# Mutating a minibinder against an XRE-family regulator

The target is an XRE-family transcriptional regulator from Verminephrobacter eiseniae, or possibly one domain of it.

Target sequence: MMKQRVMDGAGPREKSGQVVADPGLQGVDRFQIKSGLVQAIAWTMQHRSLTQQAMAEISGIARPRLSLALRGDFSQLSERKLMDALTRLGFDIEIKVKRTRKAQGVRQLVLS

The site spans a helical stretch of the target from G27 to H47, a patch from A69 to F74, the loop residue F91 and the tail from Q108 to S112. The binder has 64 residues and three helices.

Starting binder: SLEKKLSKLYAKNNFKLFKLVKEESKGKVKSFADHREAIKKVKEKNSDDKEFVLFTELVLSNFQ

All structures and binding effects here are model predictions, and experiments could disagree. Each round mutates the reference, meaning the best design so far.

## Round 1: E3Q and L6F

In binder helix 1, E3 touches target G27 and forms a salt bridge with R30, while L6 packs against target V28 and F31. What happens when they become glutamine and phenylalanine?

Result: A large predicted loss, so the reference stays. Q3 lacks the salt bridge, and F6 keeps F31 but loses V28. The missing charge or the bulkier ring could be responsible.

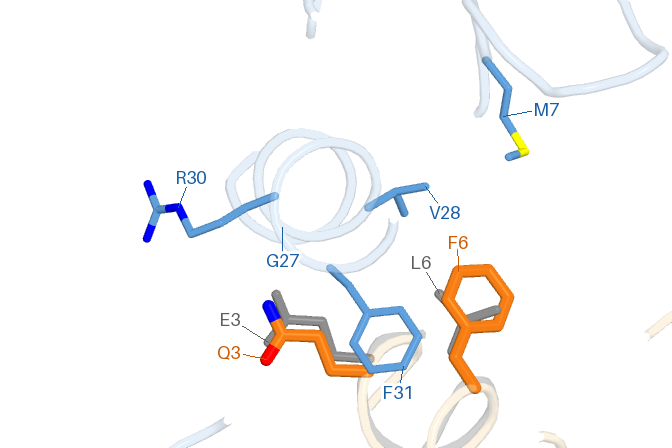
E3Q and L6F near target V28, R30 and F31, with old side chains gray, new ones orange and target residues blue. Each close-up shows one of several predicted models, with close polar atoms joined by dashes; the text follows the consensus of the predictions, so the two can differ.

## Round 2: Y10L and N62E

Binder Y10, in helix 1, lies against target F31 and hydrogen-bonds to Q32 and S35. Binder N62, in helix 3, bonds to target S35, touches G36 and pairs backbones with L111. How do leucine and glutamate fare?

Result: Predicted binding falls sharply, and the pair is dropped. The variant cannot be placed reliably. Removing a ring and adding a charge at the interface are both plausible causes.

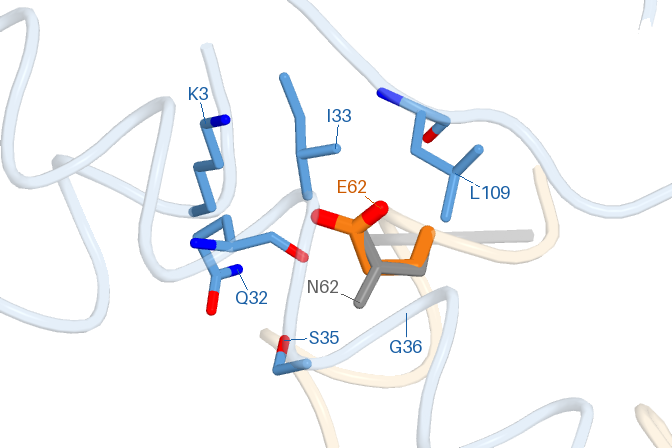
N62E near target Q32, S35 and G36, with the variant laid onto the earlier pose.

## Round 3: Q64V

The binder's terminal Q64 rests on target V110 and S112 and shares backbone hydrogen bonding with L111. What does valine do here?

Result: It brings a predicted loss and is discarded. The local contacts survive, so they offer no explanation, although binder E3's distant salt bridge to target R30 disappears.

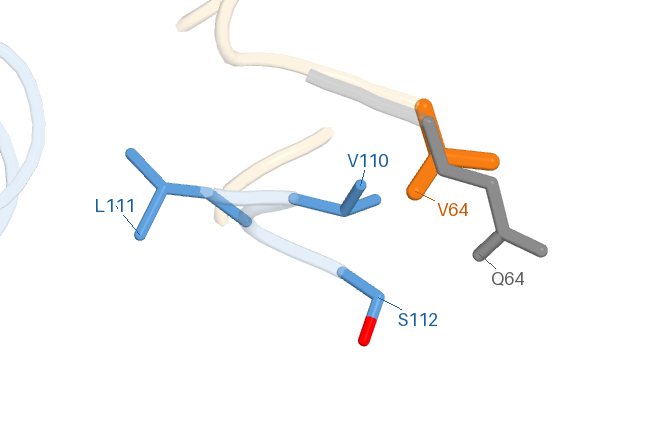
Q64V beside target V110, L111 and S112.

## Round 4: Y10R and F63I

Binder Y10 contacts target F31, Q32 and S35, and F63, near the binder's end, leans on target L111. What follows from replacing these rings with arginine and isoleucine?

Result: The predicted loss is large, with no dependable binding pose, and the reference stands. Both variants lacking a ring at binder position 10 have now lost heavily, though each carries a second mutation.

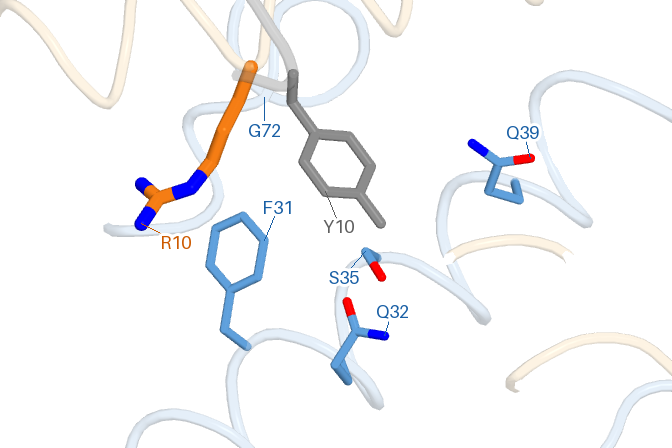
Y10R near target F31, S35 and Q39, with the variant superimposed on the earlier pose.

## Round 5: K30S and H35Q

Binder loop residue K30 grazes target W43 and H47, and H35, in helix 2, packs against target W43. How does the design respond to serine and glutamine?

Result: A predicted gain makes this the new reference. Binder Q35 still packs on W43 and adds a hydrogen bond to it, while S30 only brushes H47. A flexible amide may suit the tryptophan, but the credit cannot be separated. The binder's E3 salt bridge and V59 contact with target Q39 lapse.

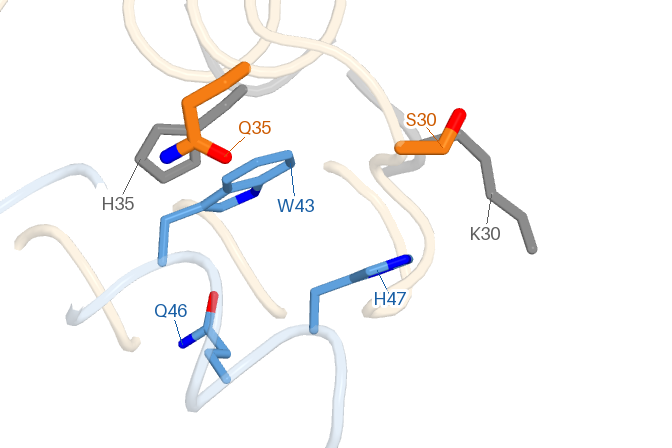
K30S and H35Q beside target W43, Q46 and H47.

## Round 6: E3Q and N62L

Binder E3 now just skims target F31. Binder N62 bonds to the backbones of target Q32 and L111 and packs on Q32, G36 and L109. What if they become glutamine and leucine?

Result: The pair gives a predicted loss and is set aside. Q3 remains peripheral. L62 keeps the L111 pairing, but the bonds to target Q32 from binder positions 58, 61 and 62 vanish, suggesting that asparagine helps organize this polar cluster.

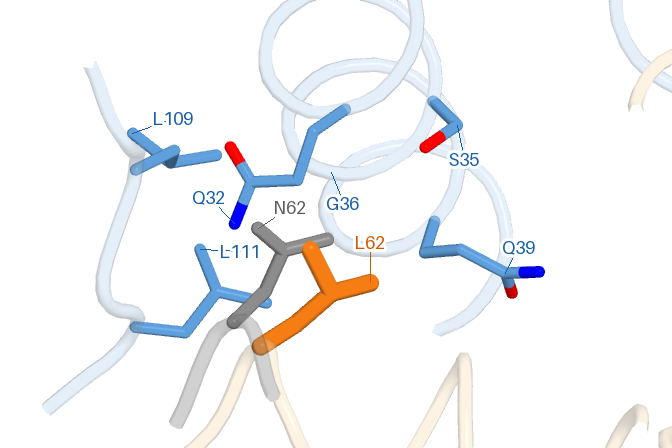
N62L among target Q32, G36, Q39 and L111.

## Round 7: Y10F and F32L

Binder Y10 now sits against target S35, Q39, G72 and F74. Binder F32, in helix 2, contacts target A40, W43, F91, L111 and S112. What comes of removing the hydroxyl from one and swapping the other for leucine?

Result: A large predicted loss leaves the reference unchanged. No trustworthy pose emerges. Leucine may underfill the largely hydrophobic pocket around binder F32, but this round alone cannot assign blame.

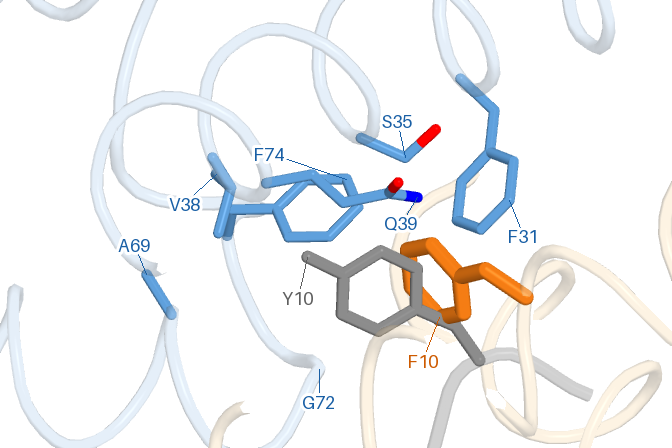
Y10F near target S35, Q39, G72 and F74.

## Round 8: G27Q

Binder G27, in the loop after helix 1, lightly touches target H47. What is the effect of giving it a glutamine side chain?

Result: Glycine stays, as the mutation is a predicted loss. Q27 finds no stable partner, and binder F18 loses its backbone bond to target Q46. The loop may need a backbone shape that glycine adopts more easily.

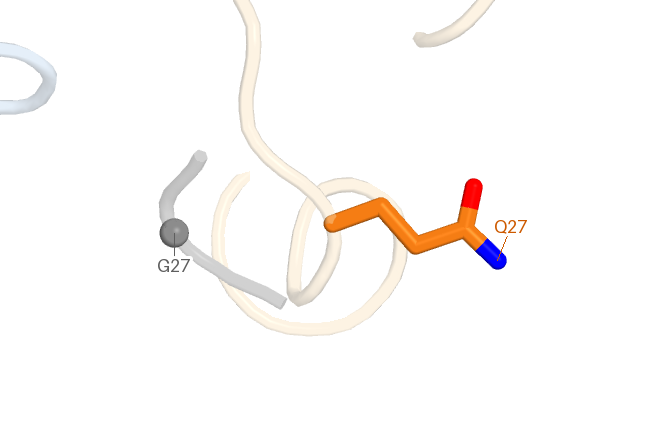
G27Q, with the old binder laid onto the new pose and no target residue close enough to draw.

## Round 9: F18M

In binder helix 1, F18 packs against target A42 and W43, and its backbone bonds to Q46. How does methionine compare?

Result: Methionine yields a predicted gain and joins the reference. It keeps A42 and the Q46 bond but gives up W43, while binder V59 regains target Q39. A slimmer, flexible hydrophobic chain may let the helices settle more comfortably.

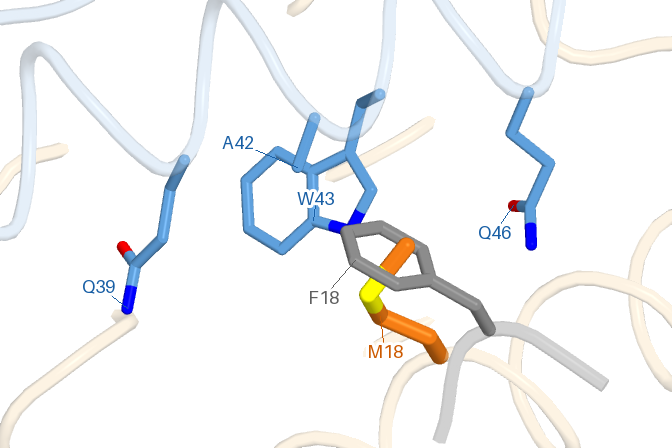
F18M beside target A42, W43 and Q46.

## Round 10: L58M

Binder L58, in helix 3, hydrogen-bonds to target Q32 through its backbone. What does methionine do at this position?

Result: Predicted binding is essentially unchanged, so leucine remains. M58 keeps the bond, which needs no particular side chain, and reaches target F31. Binder V59 loses target Q39, possibly offsetting the new packing.

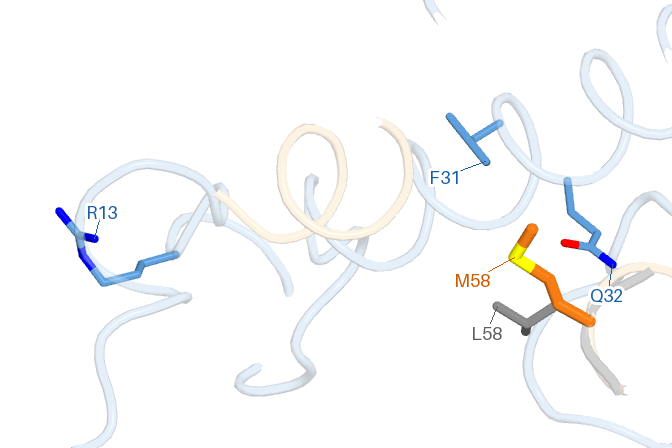
L58M near target F31 and Q32.

## Round 11: N62W

Binder N62 nestles against target Q32, G36 and L109, bonding to the backbones of Q32 and L111. What happens with tryptophan?

Result: A predicted loss rules out carrying it forward. W62 keeps both bonds and spreads onto target S35, Q39 and L111. However, binder Y10, N14 and V59 lose their respective contacts with target R71, L70 and Q39. The large ring may crowd its neighbors out of place.

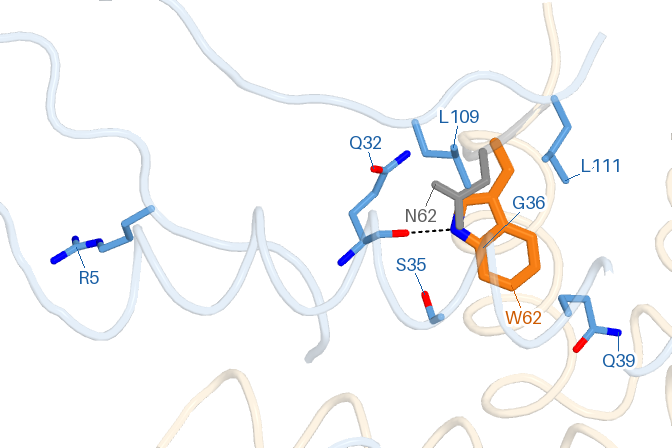
N62W among target Q32, S35, Q39 and L111.

## Round 12: A11W

Binder A11, in helix 1, makes only glancing contact with target R71. How does tryptophan fare there?

Result: The prediction is a loss, and alanine is retained. W11 does pack on R71, as aromatic rings often do with arginine, but binder V59 loses target Q39. The contacts give no clear cause.

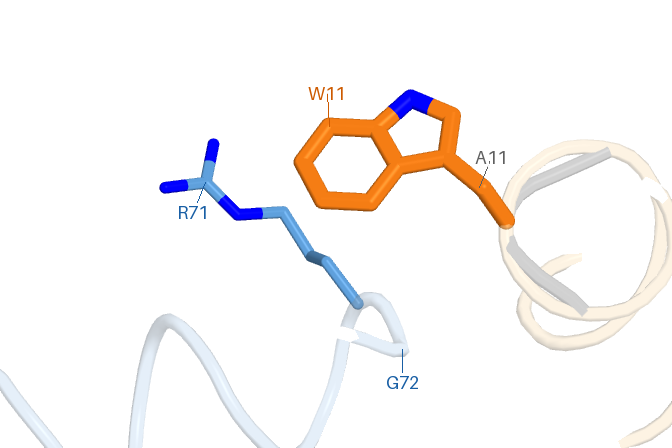
A11W beside target R71 and G72.

## Round 13: Y10F and V29K

Binder Y10 packs on target F31, S35, R71, G72 and F74, and the backbone of binder loop residue V29 bonds to target H47. What do phenylalanine and lysine bring?

Result: This pair becomes the reference, with a predicted gain. F10 trades F31 for Q39 and L70. K29 loses the H47 bond, while binder V21 and S25 settle onto target W43. Either mutation could drive the gain, but the hydroxyl appears dispensable, making F32L the likelier culprit in round 7.

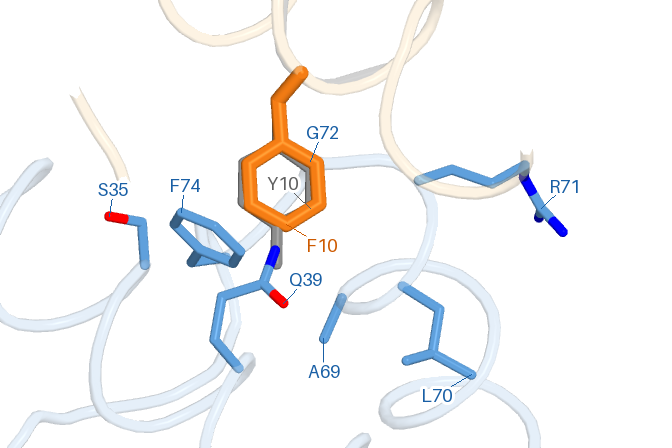
Y10F among target S35, Q39, L70, R71 and F74.

## Round 14: F10W

Binder F10 lies between target S35 and Q39 on one side and L70, R71, G72 and F74 on the other. What does a larger ring do?

Result: No clear change is predicted, and F10 stays. W10 reaches target V38 and bonds to the L70 backbone, but binder N14 loses its own bond there. The pocket seems to accept different aromatics, with one hydrogen bond replacing another.

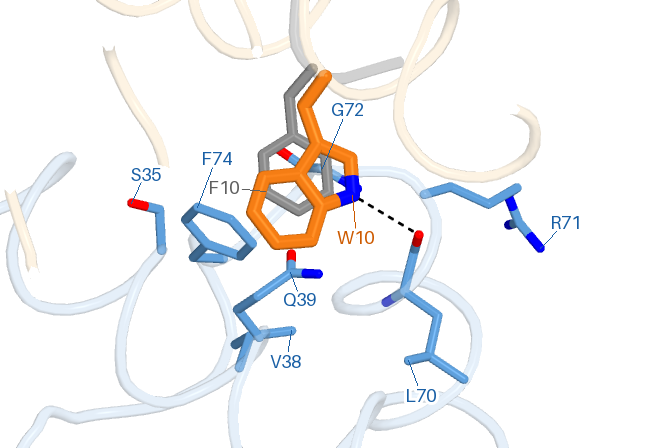
F10W near target V38, Q39, L70 and F74.

## Round 15: A11S and S61A

Binder A11 grazes target R71, and S61, in helix 3, hydrogen-bonds to target Q32. What if alanine and serine trade places?

Result: The swap is rejected after a predicted loss. S11 packs on R71, but A61 has no hydroxyl to bond with Q32. That missing bond is a plausible cause, as is serine's weaker preference for helices at position 11.

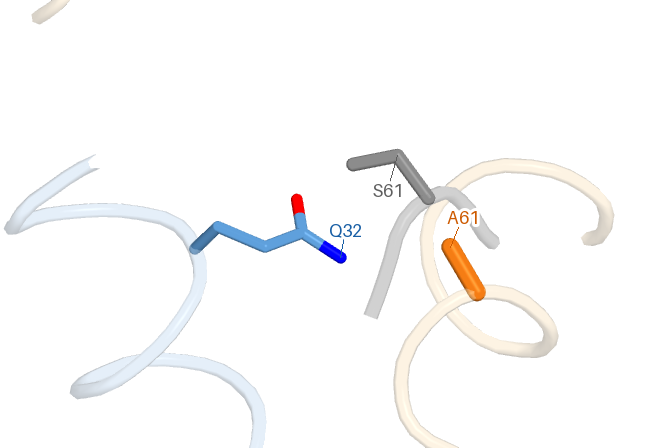
S61A beside target Q32.

## Round 16: N14Q and Q35I

Binder N14, in helix 1, bonds to target Q39 and the L70 backbone. Binder Q35 bonds to the target Q39 backbone and packs on W43. How do glutamine and isoleucine compare?

Result: Predicted binding holds about level, so the reference is kept. Q14 retains only the Q39 bond, and I35 only the W43 packing. New contacts from binder M18 and K22 to target Q46, and from M18 to W43, may compensate.

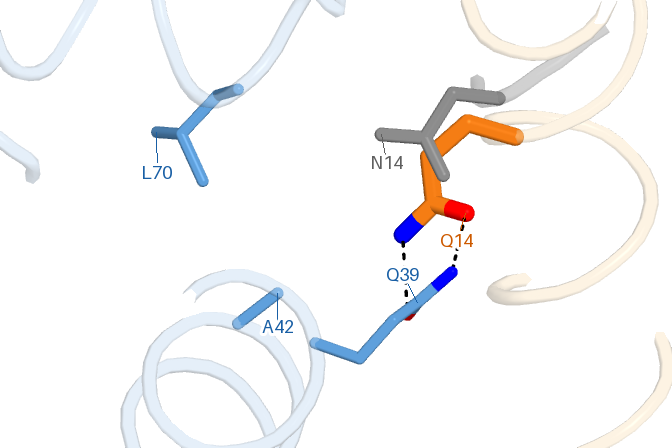
N14Q near target Q39, A42 and L70.

## Round 17: K5E

Binder K5, in helix 1, has no lasting contact with the target. What does reversing its charge do?

Result: It causes a large predicted loss, and lysine stays. E5 finds no steady partner either. Elsewhere, binder S7, D34 and Q35 lose contacts with target F31, W43 and Q39, respectively, while others form. These shifts do not explain so large an effect.

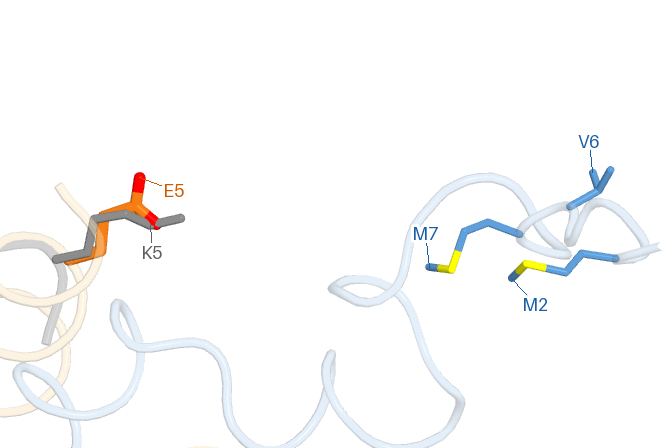
K5E near target M2, V6 and M7.

## Round 18: S31A and S61T

Binder loop residue S31 skims target W43, and binder S61 bonds to target Q32. What follows when they become alanine and threonine?

Result: Predicted binding drops steeply, the pose is uncertain, and neither mutation is kept. Serine just before helix 2 may cap that helix, which alanine cannot do. Alternatively, threonine's branch may fit poorly beside Q32.

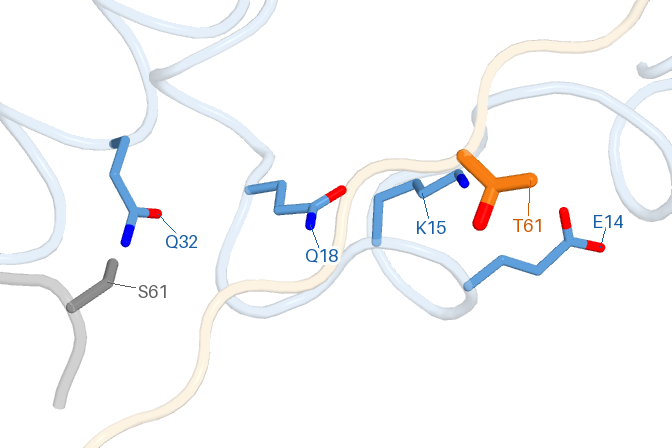
S61T near target Q18 and Q32, with the variant overlaid on the earlier pose.

## Round 19: E44K and N62P

Binder E44, in helix 2, makes no steady target contact, while N62 touches target Q32, G36 and L109 and pairs with L111. How do lysine and proline perform?

Result: Another predicted loss leaves the reference in place. K44 stays clear of the target. P62 keeps L109 and the L111 pairing but loses Q32 and G36, probably because its rigid ring cannot reach and bond like asparagine. The charge reversal may also contribute.

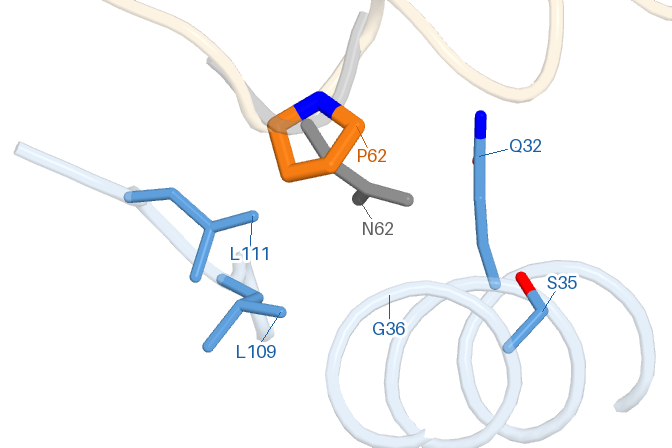
N62P near target Q32, G36, L109 and L111.

## The final design

The best design is the round 13 reference, carrying Y10F, F18M, V29K, K30S and H35Q. It shows a large predicted gain over the start, with a confidently modelled interface.

Final binder: SLEKKLSKLFAKNNFKLMKLVKEESKGKKSSFADQREAIKKVKEKNSDDKEFVLFTELVLSNFQ

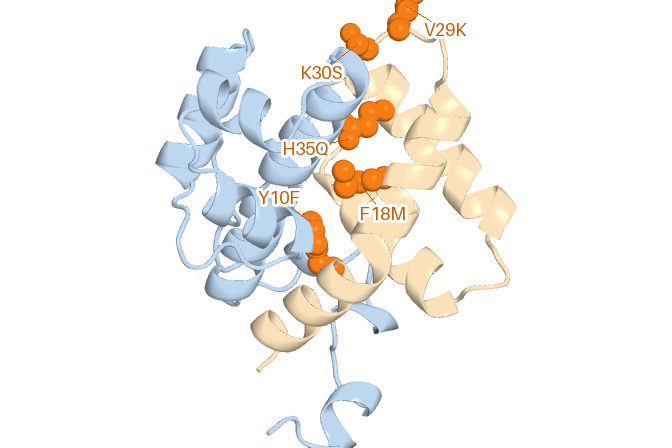
The final complex, with the target pale blue, the binder pale orange and the changed side chains as orange spheres.

## What this target wants

The predictions favor an aromatic at binder position 10, between target S35, Q39 and the L70 to F74 patch. Phenylalanine and tryptophan perform similarly, while leucine and arginine appear only in heavily losing pairs. Nearby, binder L6 covers target V28 and F31, N14 offers an amide to target Q39, and flexible methionine is preferred to phenylalanine at position 18, over target A42.

Target W43 is a hub, surrounded by binder V21, S25, S30, F32, D34 and Q35. The results suggest keeping the F32 ring, which also reaches target A40, F91 and L111. Position 35 seems able to pack on W43 with either glutamine or isoleucine.

At the binder's end, the predictions favor small polar residues, S61 and N62, bonded to target Q32, with the backbones of N62 and Q64 paired to target L111. Every variant replacing S61 or N62 is a predicted loss, although only N62W is tested alone.

The predictions discourage tryptophan at binder positions 11 and 62, valine at 64, glutamine in place of G27 and a negative charge at 5. Added contact need not improve predicted binding, and residues with little or no target contact can still matter.